A methionine, the second of an adjacent pair, sits in a helix of the terminase small subunit from Rubrivirga marina. That protein, or possibly one domain of it, was the target for a 64-residue minibinder whose two helices and connecting loop all reached this side chain.

Target: MGSKRRRRLAGDRLETTARGEAEPRPFDLASPPRHLPLDEDAERLWRTHAPAAAERGDLDSATMMSFCLLCTQWSSVRSLLRRAHEAGDRGGLLTEQARAMVPDLIEQAEEWSLDGAVRADLASTAP

Starting binder: DEIKEELLEFYKENYPTYSKQLELFFKMINDNKFPKEEAKEVILLMYRLLRKTLRRIEELEKSE

Backbone model:
């Protein structure tokens, strides 16, 4: 039956290459590496954008750390904007801090061709 | 005030996450799981992020 073979093929033991290093294949990075501390929103951003980045050749084992930082910072700005929205009129300080983080986030996102997606996402999240 | 405290809490929640990510990346580099030259730039970016986060915590605590 197919589920047993699928589970074995997706197992951690199959991620080791002939070179003896843990080098994932392009689509093995569609999900974040297991031990990375990502919150749910950062993990969702990873799963959403990693397939295209891997297809382009931008995401691999050498660049995954940078992608982790991008997803984490993107999630953090989203969190600040959500908190600012919930605070209503009192949320100005939180909005200011989110906006202060945006230039660094956009600079990193440009290296992944995701700066447009970040801008669109934050515009729909901001009050 | 309450909003400054919420912002301080935000940075204090993020700092351990960034610190754990950096610790994991050093461990992976030491286990030869990444090319060392390419990893150097990522480590510098993470270090800058940790420094900025710590600086903001200090600023918010001092402005009380």
């Amino acid at each position: 039956m197919g589920s047993k073979r699928r589970r074995r093929l997706a197992g951690d033991r199959l991620e080791t290459t002939a070179r003896g290093e843990a080098e994932p294949r392009p689509f093995d990075l569609a999900s974040p590496p297991r031990h990375l501390p990502l919150d749910e929103d950062a993990e969702r951003l990873w799963r959403t954008h990693a397939p295209a980045a891997a297809e382009r050749g931008d995401l691999d084992s050498a660049t995954m750390m940078s992608f982790c930082l991008l997803c984490t910072q993107w999630s953090s700005v989203r969190s600040l904007l959500r908190r600012a929205h919930e605070a209503g009129d009192r949320g100005g300080l939180l909005t200011e801090q989110a906006r202060a983080m945006v230039p660094d986030l956009i600079e990193q996102a440009e290296e992944w061709s995701l700066d447009g997606a970040v801008r669109a996402d934050l515009a729909s999240t901001a009050p | 005030d309450e909003i400054k405290e919420e912002l301080l809490e935000f940075y204090k929640e993020n700092y351990p996450t960034y610190s754990k990510q950096l610790e994991l990346f050093f461990k992976m580099i030491n286990d030869n799981k990444f090319p060392k030259e390419e990893a150097k730039e990522v480590i510098l970016l993470m270090y800058r992020l940790l420094r900025k986060t710590l600086r903001r915590i200090e600023e918010l605590e001092k402005s009380e």

All structures and outcomes here were computed by a model, and none has been tested experimentally. Each step changed the best design so far, the incumbent.

## Step 1: Positions 20 and 21

Changing K to L at position 20 and Q to K at position 21 lowered predicted affinity. In the binder's first helix, both residues had touched the target's P37, and Q21 had hydrogen-bonded to that proline's backbone and to T72. The model could not place the variant reliably. Lysine cannot accept a hydrogen bond as glutamine can, which may have mattered.

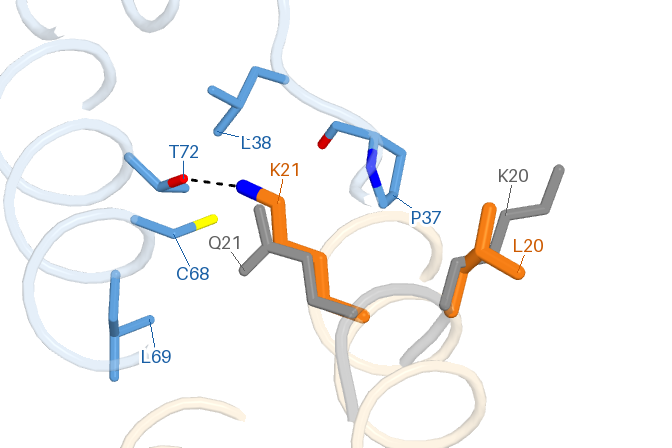
K to L at 20 and Q to K at 21 near the target's P37, C68 and T72, with old side chains gray, new ones orange and target residues blue. Dashes in these pictures mark polar contacts in a single prediction; the text goes by what most predictions agree on, which may be fewer bonds.

## Step 2: Positions 21 and 25

With Q to H at position 21 and F to R at position 25, the design was less likely to bind, by the model. Its placement was again uncertain. Besides altering the binder's hydrogen-bonding Q21, this put a charge where F25 had lain against the target's largely nonpolar L36, M65 and C68.

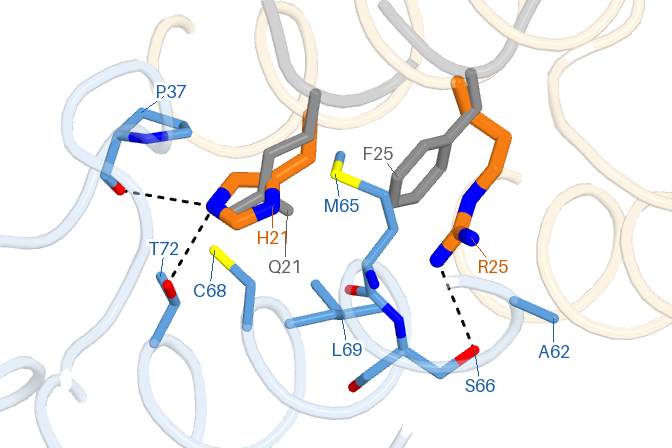
Q to H at 21 and F to R at 25, with the target's P37, M65, C68 and T72.

## Step 3: Position 3

The change from I to Q at position 3 improved the modelled interface, giving a new incumbent. Near the start of the first helix, isoleucine had rested on the target's R90, L93 and L94. Glutamine let go of L94 but added a hydrogen bond to the L93 backbone, a plausible source of the gain.

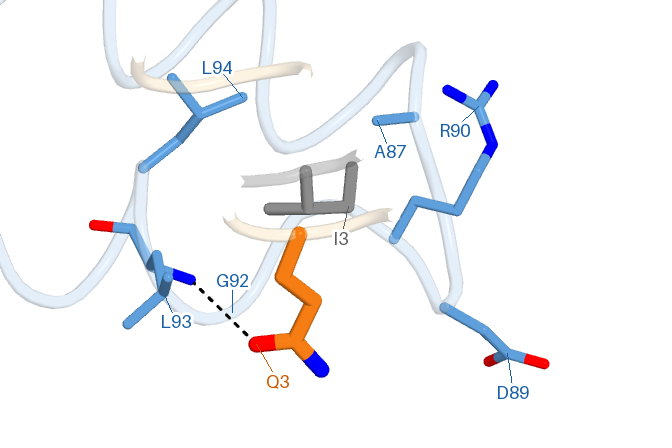
I to Q at 3 beside the target's R90, L93 and L94.

## Step 4: Positions 10, 25, 34 and 35

This step combined F to D at position 10, F to W at 25, F to W at 34 and P to Y at 35. Predicted affinity was far lower, and no dependable complex emerged. The binder's F10 had covered the target's S76, L80 and R83, while the other residues had lined the region around M65. Lost nonpolar surface or crowding by larger rings could be responsible.

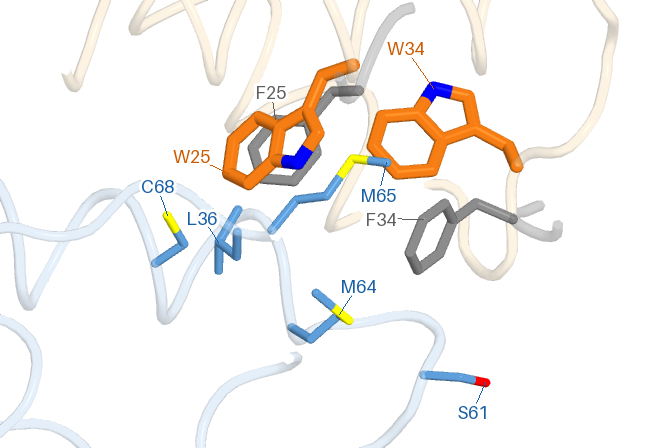
F to W at 25 and 34, laid onto the earlier design's pose, near the target's L36, M64 and M65.

## Step 5: Positions 24 and 34

L to F at position 24 and F to Y at position 34 had a positive predicted effect, and both were kept. The binder's F24 reached the target's P33 as well as H35 and L36. In the binder's loop, Y34 preserved the ring's contacts with the target's methionine pair and added hydrogen bonds to the backbone of A62 and M65. Either change could have helped.

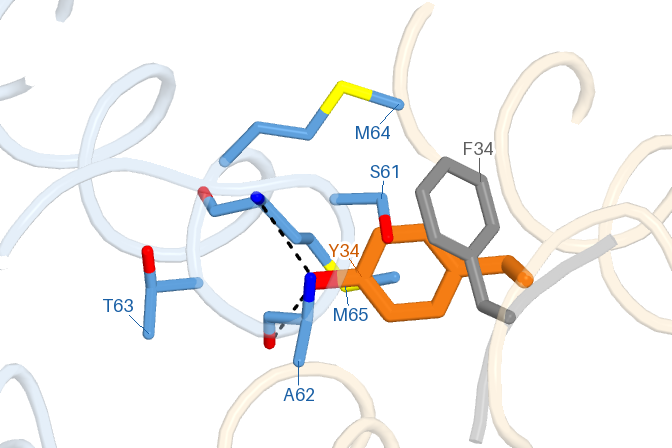
F to Y at 34 against the target's A62, M64 and M65.

## Step 6: Positions 10 and 43

The modelled interface deteriorated with F to M at position 10 and I to E at position 43. Where the binder's F10 had spanned the target's S76, L80 and R83, methionine reached only L80. In the second helix, glutamate gave up isoleucine's contact with the target's M65. Both losses of packing may have contributed.

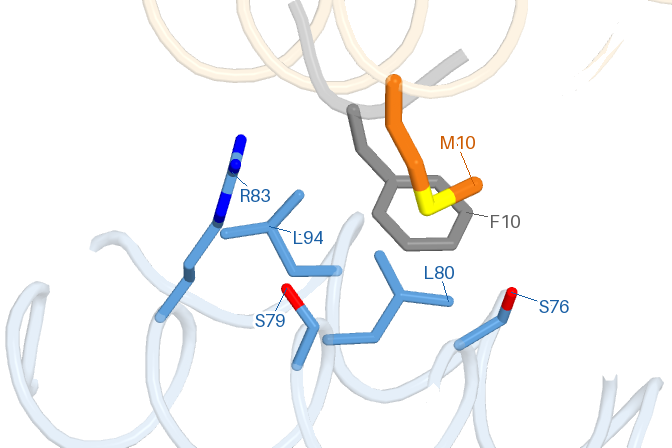
F to M at 10, with the target's S76, L80 and R83.

## Step 7: Positions 6, 21, 25 and 34

Next came E to D at position 6, Q to W at 21, F to I at 25 and Y to I at 34. The design was much less likely to bind, by the model. The binder's D6 retained a salt bridge to the target's R90, but W21 traded hydrogen bonds for broader packing. Both isoleucines touched only the target's M65, and the tyrosine's backbone bonds vanished. Added bulk at 21 apparently could not offset these losses.

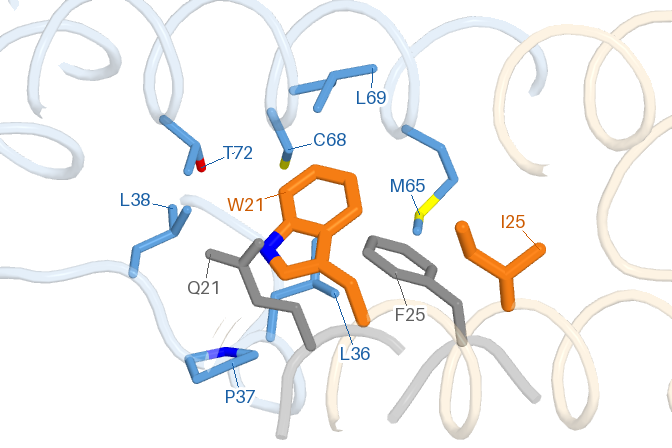
Q to W at 21 and F to I at 25 near the target's L36, P37, M65 and T72.

## Step 8: Positions 18 and 28

Y to R at position 18 with M to L at position 28 made predicted affinity much higher, and this variant became the incumbent. Like the tyrosine, the binder's R18 touched the target's T72 and hydrogen-bonded to S76, but it also bonded to Q73. L28 only grazed the target's M64, where methionine had packed. Arginine's long reach and multiple donors suit this polar patch, though its contribution was not isolated.

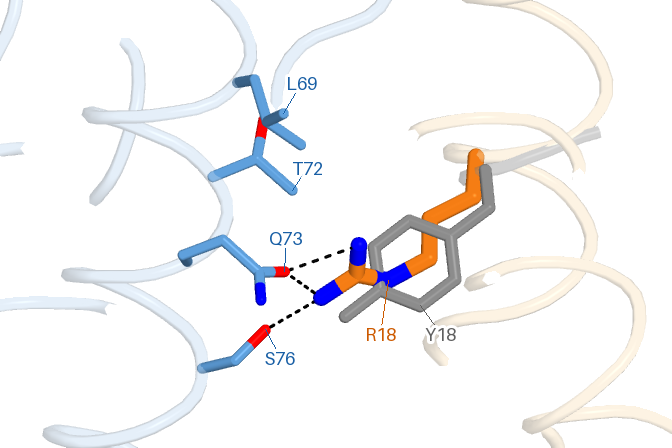
Y to R at 18 facing the target's T72, Q73 and S76.

## Step 9: Positions 10, 14, 18 and 38

The predicted effect of F to K at position 10, N to L at 14, R to H at 18 and E to Y at 38 was strongly negative. The model found no convincing arrangement. The binder's N14 and E38 had made only marginal contact, so losing the F10 ring or R18's bonds to the target's Q73 and S76 seems the likelier cause.

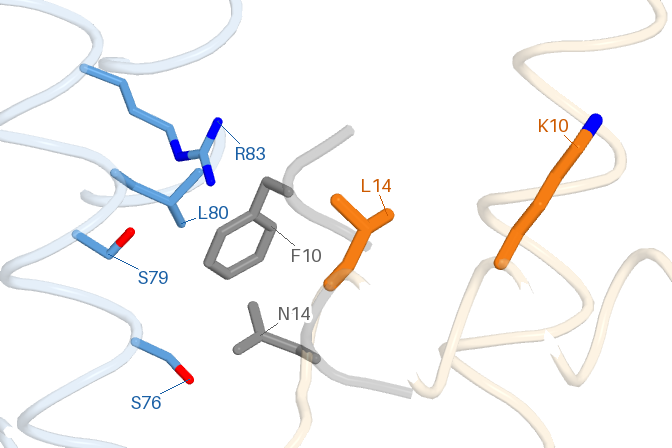
F to K at 10 and N to L at 14, laid onto the earlier design's pose, by the target's S76, L80 and R83.

## Step 10: Positions 42 and 43

V to T at position 42 and I to L at position 43 left predicted affinity about the same, so the incumbent stayed. Both replacements resemble the originals in size, and both still touched the target's M65, with threonine also retaining S66.

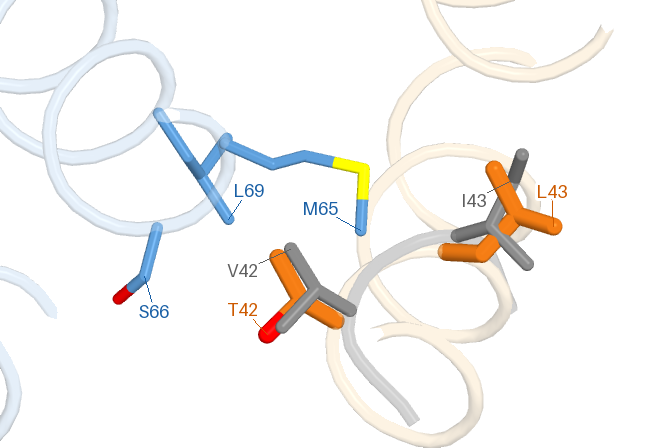
V to T at 42 and I to L at 43 beside the target's M65 and S66.

## Step 11: Position 9

E to I at position 9 made little predicted difference and was dropped. Both side chains merely brushed the target's R83, suggesting that this position lies outside the main interface.

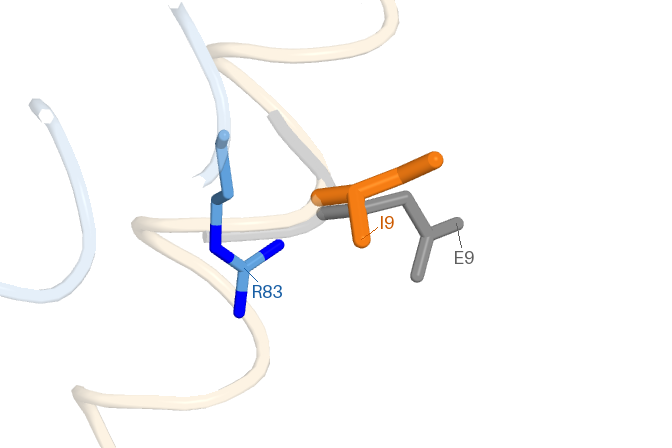
E to I at 9 near the target's R83.

## Step 12: Positions 17 and 45

After T to L at position 17 and L to K at position 45, the modelled interface was about as good as before, and the incumbent stood. The binder's L17 extended from the target's P37 to L38 and D39. K45 kept contact with the target's L69 and formed a salt bridge with D104. These additions brought no clear benefit.

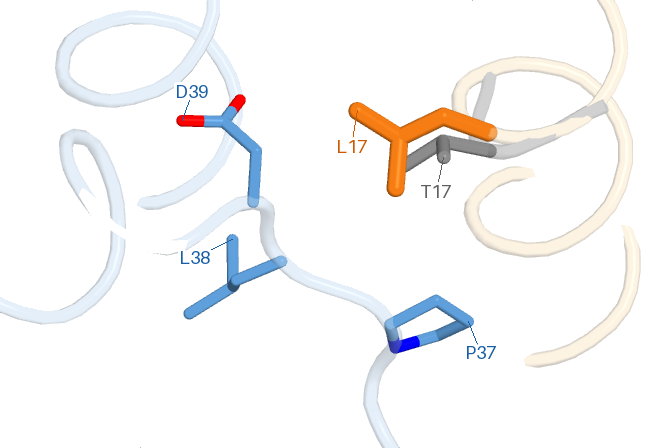
T to L at 17 along the target's P37, L38 and D39.

## Step 13: Position 25

F to R at position 25, this time alone, lowered predicted affinity sharply. The ring had nestled among the target's L36, M64, M65 and C68, and with arginine the model could not settle on a complex. This patch probably offers nothing to compensate for burying a charge, which could also explain step 2.

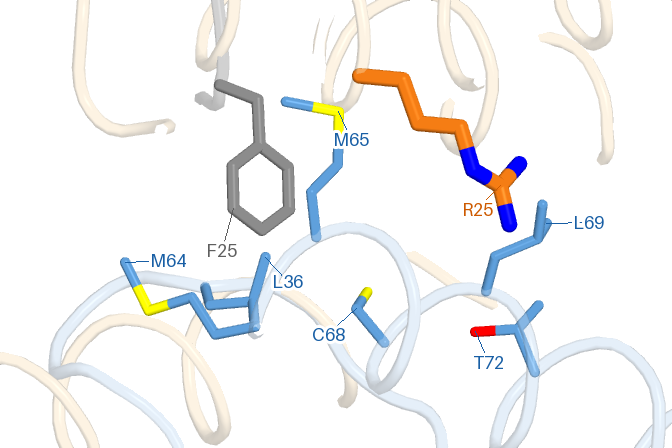
F to R at 25, laid onto the earlier design's pose, among the target's L36, M64, M65 and C68.

## Step 14: Positions 3 and 10

With Q to I at position 3 and F to I at position 10, the modelled interface deteriorated badly. The binder's I3 regained the target's L94 but lost backbone hydrogen bonds to R90, G92 and L93. I10 held the target's L80 and R83 but missed S76 and S79. Step 3 had already favored glutamine, and losing the ring probably added to the cost.

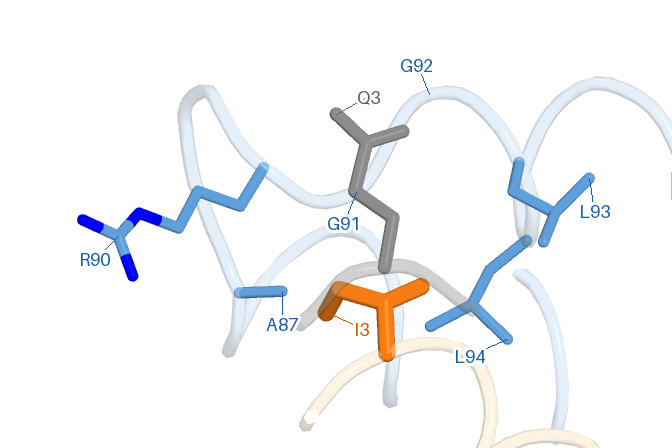
Q to I at 3, with the target's R90, G92, L93 and L94.

## Step 15: Positions 14, 17, 45 and 54

N to Q at position 14, T to L at 17, L to K at 45 and L to K at 54 raised predicted affinity, and all were carried forward. The binder's longer Q14 hydrogen-bonded to the target's S76, which asparagine had scarcely reached. L17 added the target's L38, K45 paired with D104, and position 54 remained without steady contact.

The changes at 17 and 45 had been neutral in step 12, which points toward 14, 54 or the combination. Yet the binder's N14 had also bonded to the target's S76 in that step, so the contacts do not fully explain the gain.

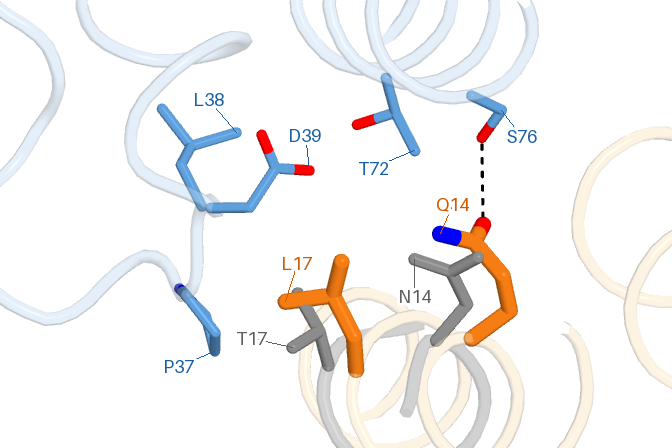
T to L at 17 and N to Q at 14 near the target's P37, L38 and S76.

## Step 16: Position 59

The predicted effect of E to K at position 59 was negligible, and the incumbent remained. Neither residue made lasting contact with the target, which probably explains why reversing the charge mattered so little.

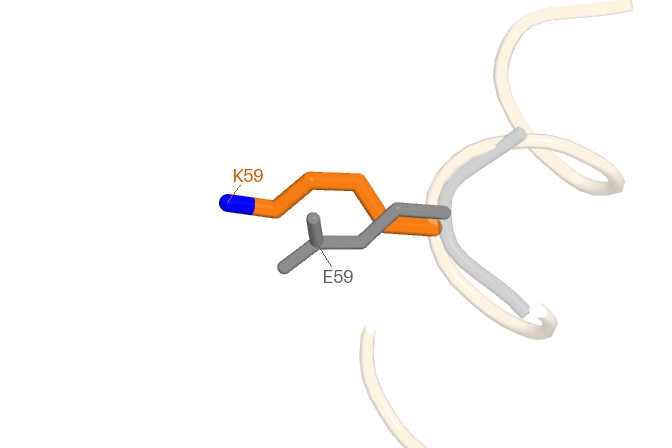
E to K at 59, with no target residue close enough to draw.

## What this target wants

The best design came from step 15. Its interface was confidently modelled, and it was far more likely to bind than the start, by the model.

Final binder: DEQKEELLEFYKEQYPLRSKQLEFFFKLINDNKYPKEEAKEVILKMYRLLRKTKRRIEELEKSE

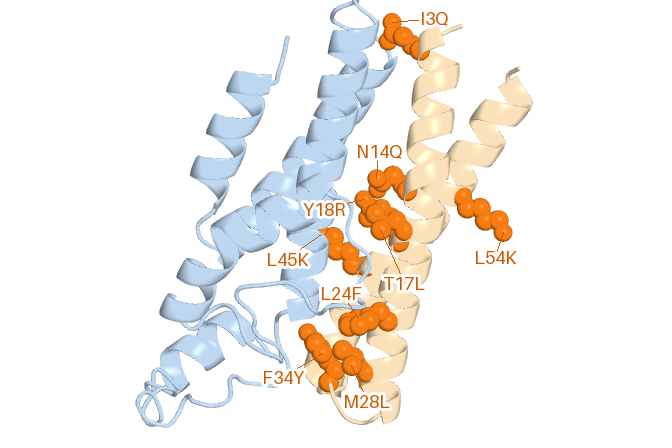
The final complex, with the target pale blue, the binder pale orange and side chains that differ from the start as orange spheres.

The predictions favor aromatic rings on the target's nonpolar patches. The binder's F25, against the target's L36, M64, M65 and C68, has the most direct support. F10 covers the target's S76 to R83 stretch, F24 lies on H35 and L36, and Y34 combines methionine packing with backbone hydrogen bonds. Medium-sized, uncharged residues at binder positions 42 and 43 complete the packing around the target's M65.

Elsewhere, the predictions favor long polar side chains: the binder's Q3 for the target's L93 backbone, Q21 for the P37 backbone and T72, R18 for Q73 and S76, and possibly Q14 for S76. Of these, only Q3 was tested alone.

The model argues against arginine at binder position 25 and, less directly, against replacing F10 or Q21, since every such variant fared worse, though always alongside other changes. Changes at the peripheral positions 9 and 59 offered no predicted gain.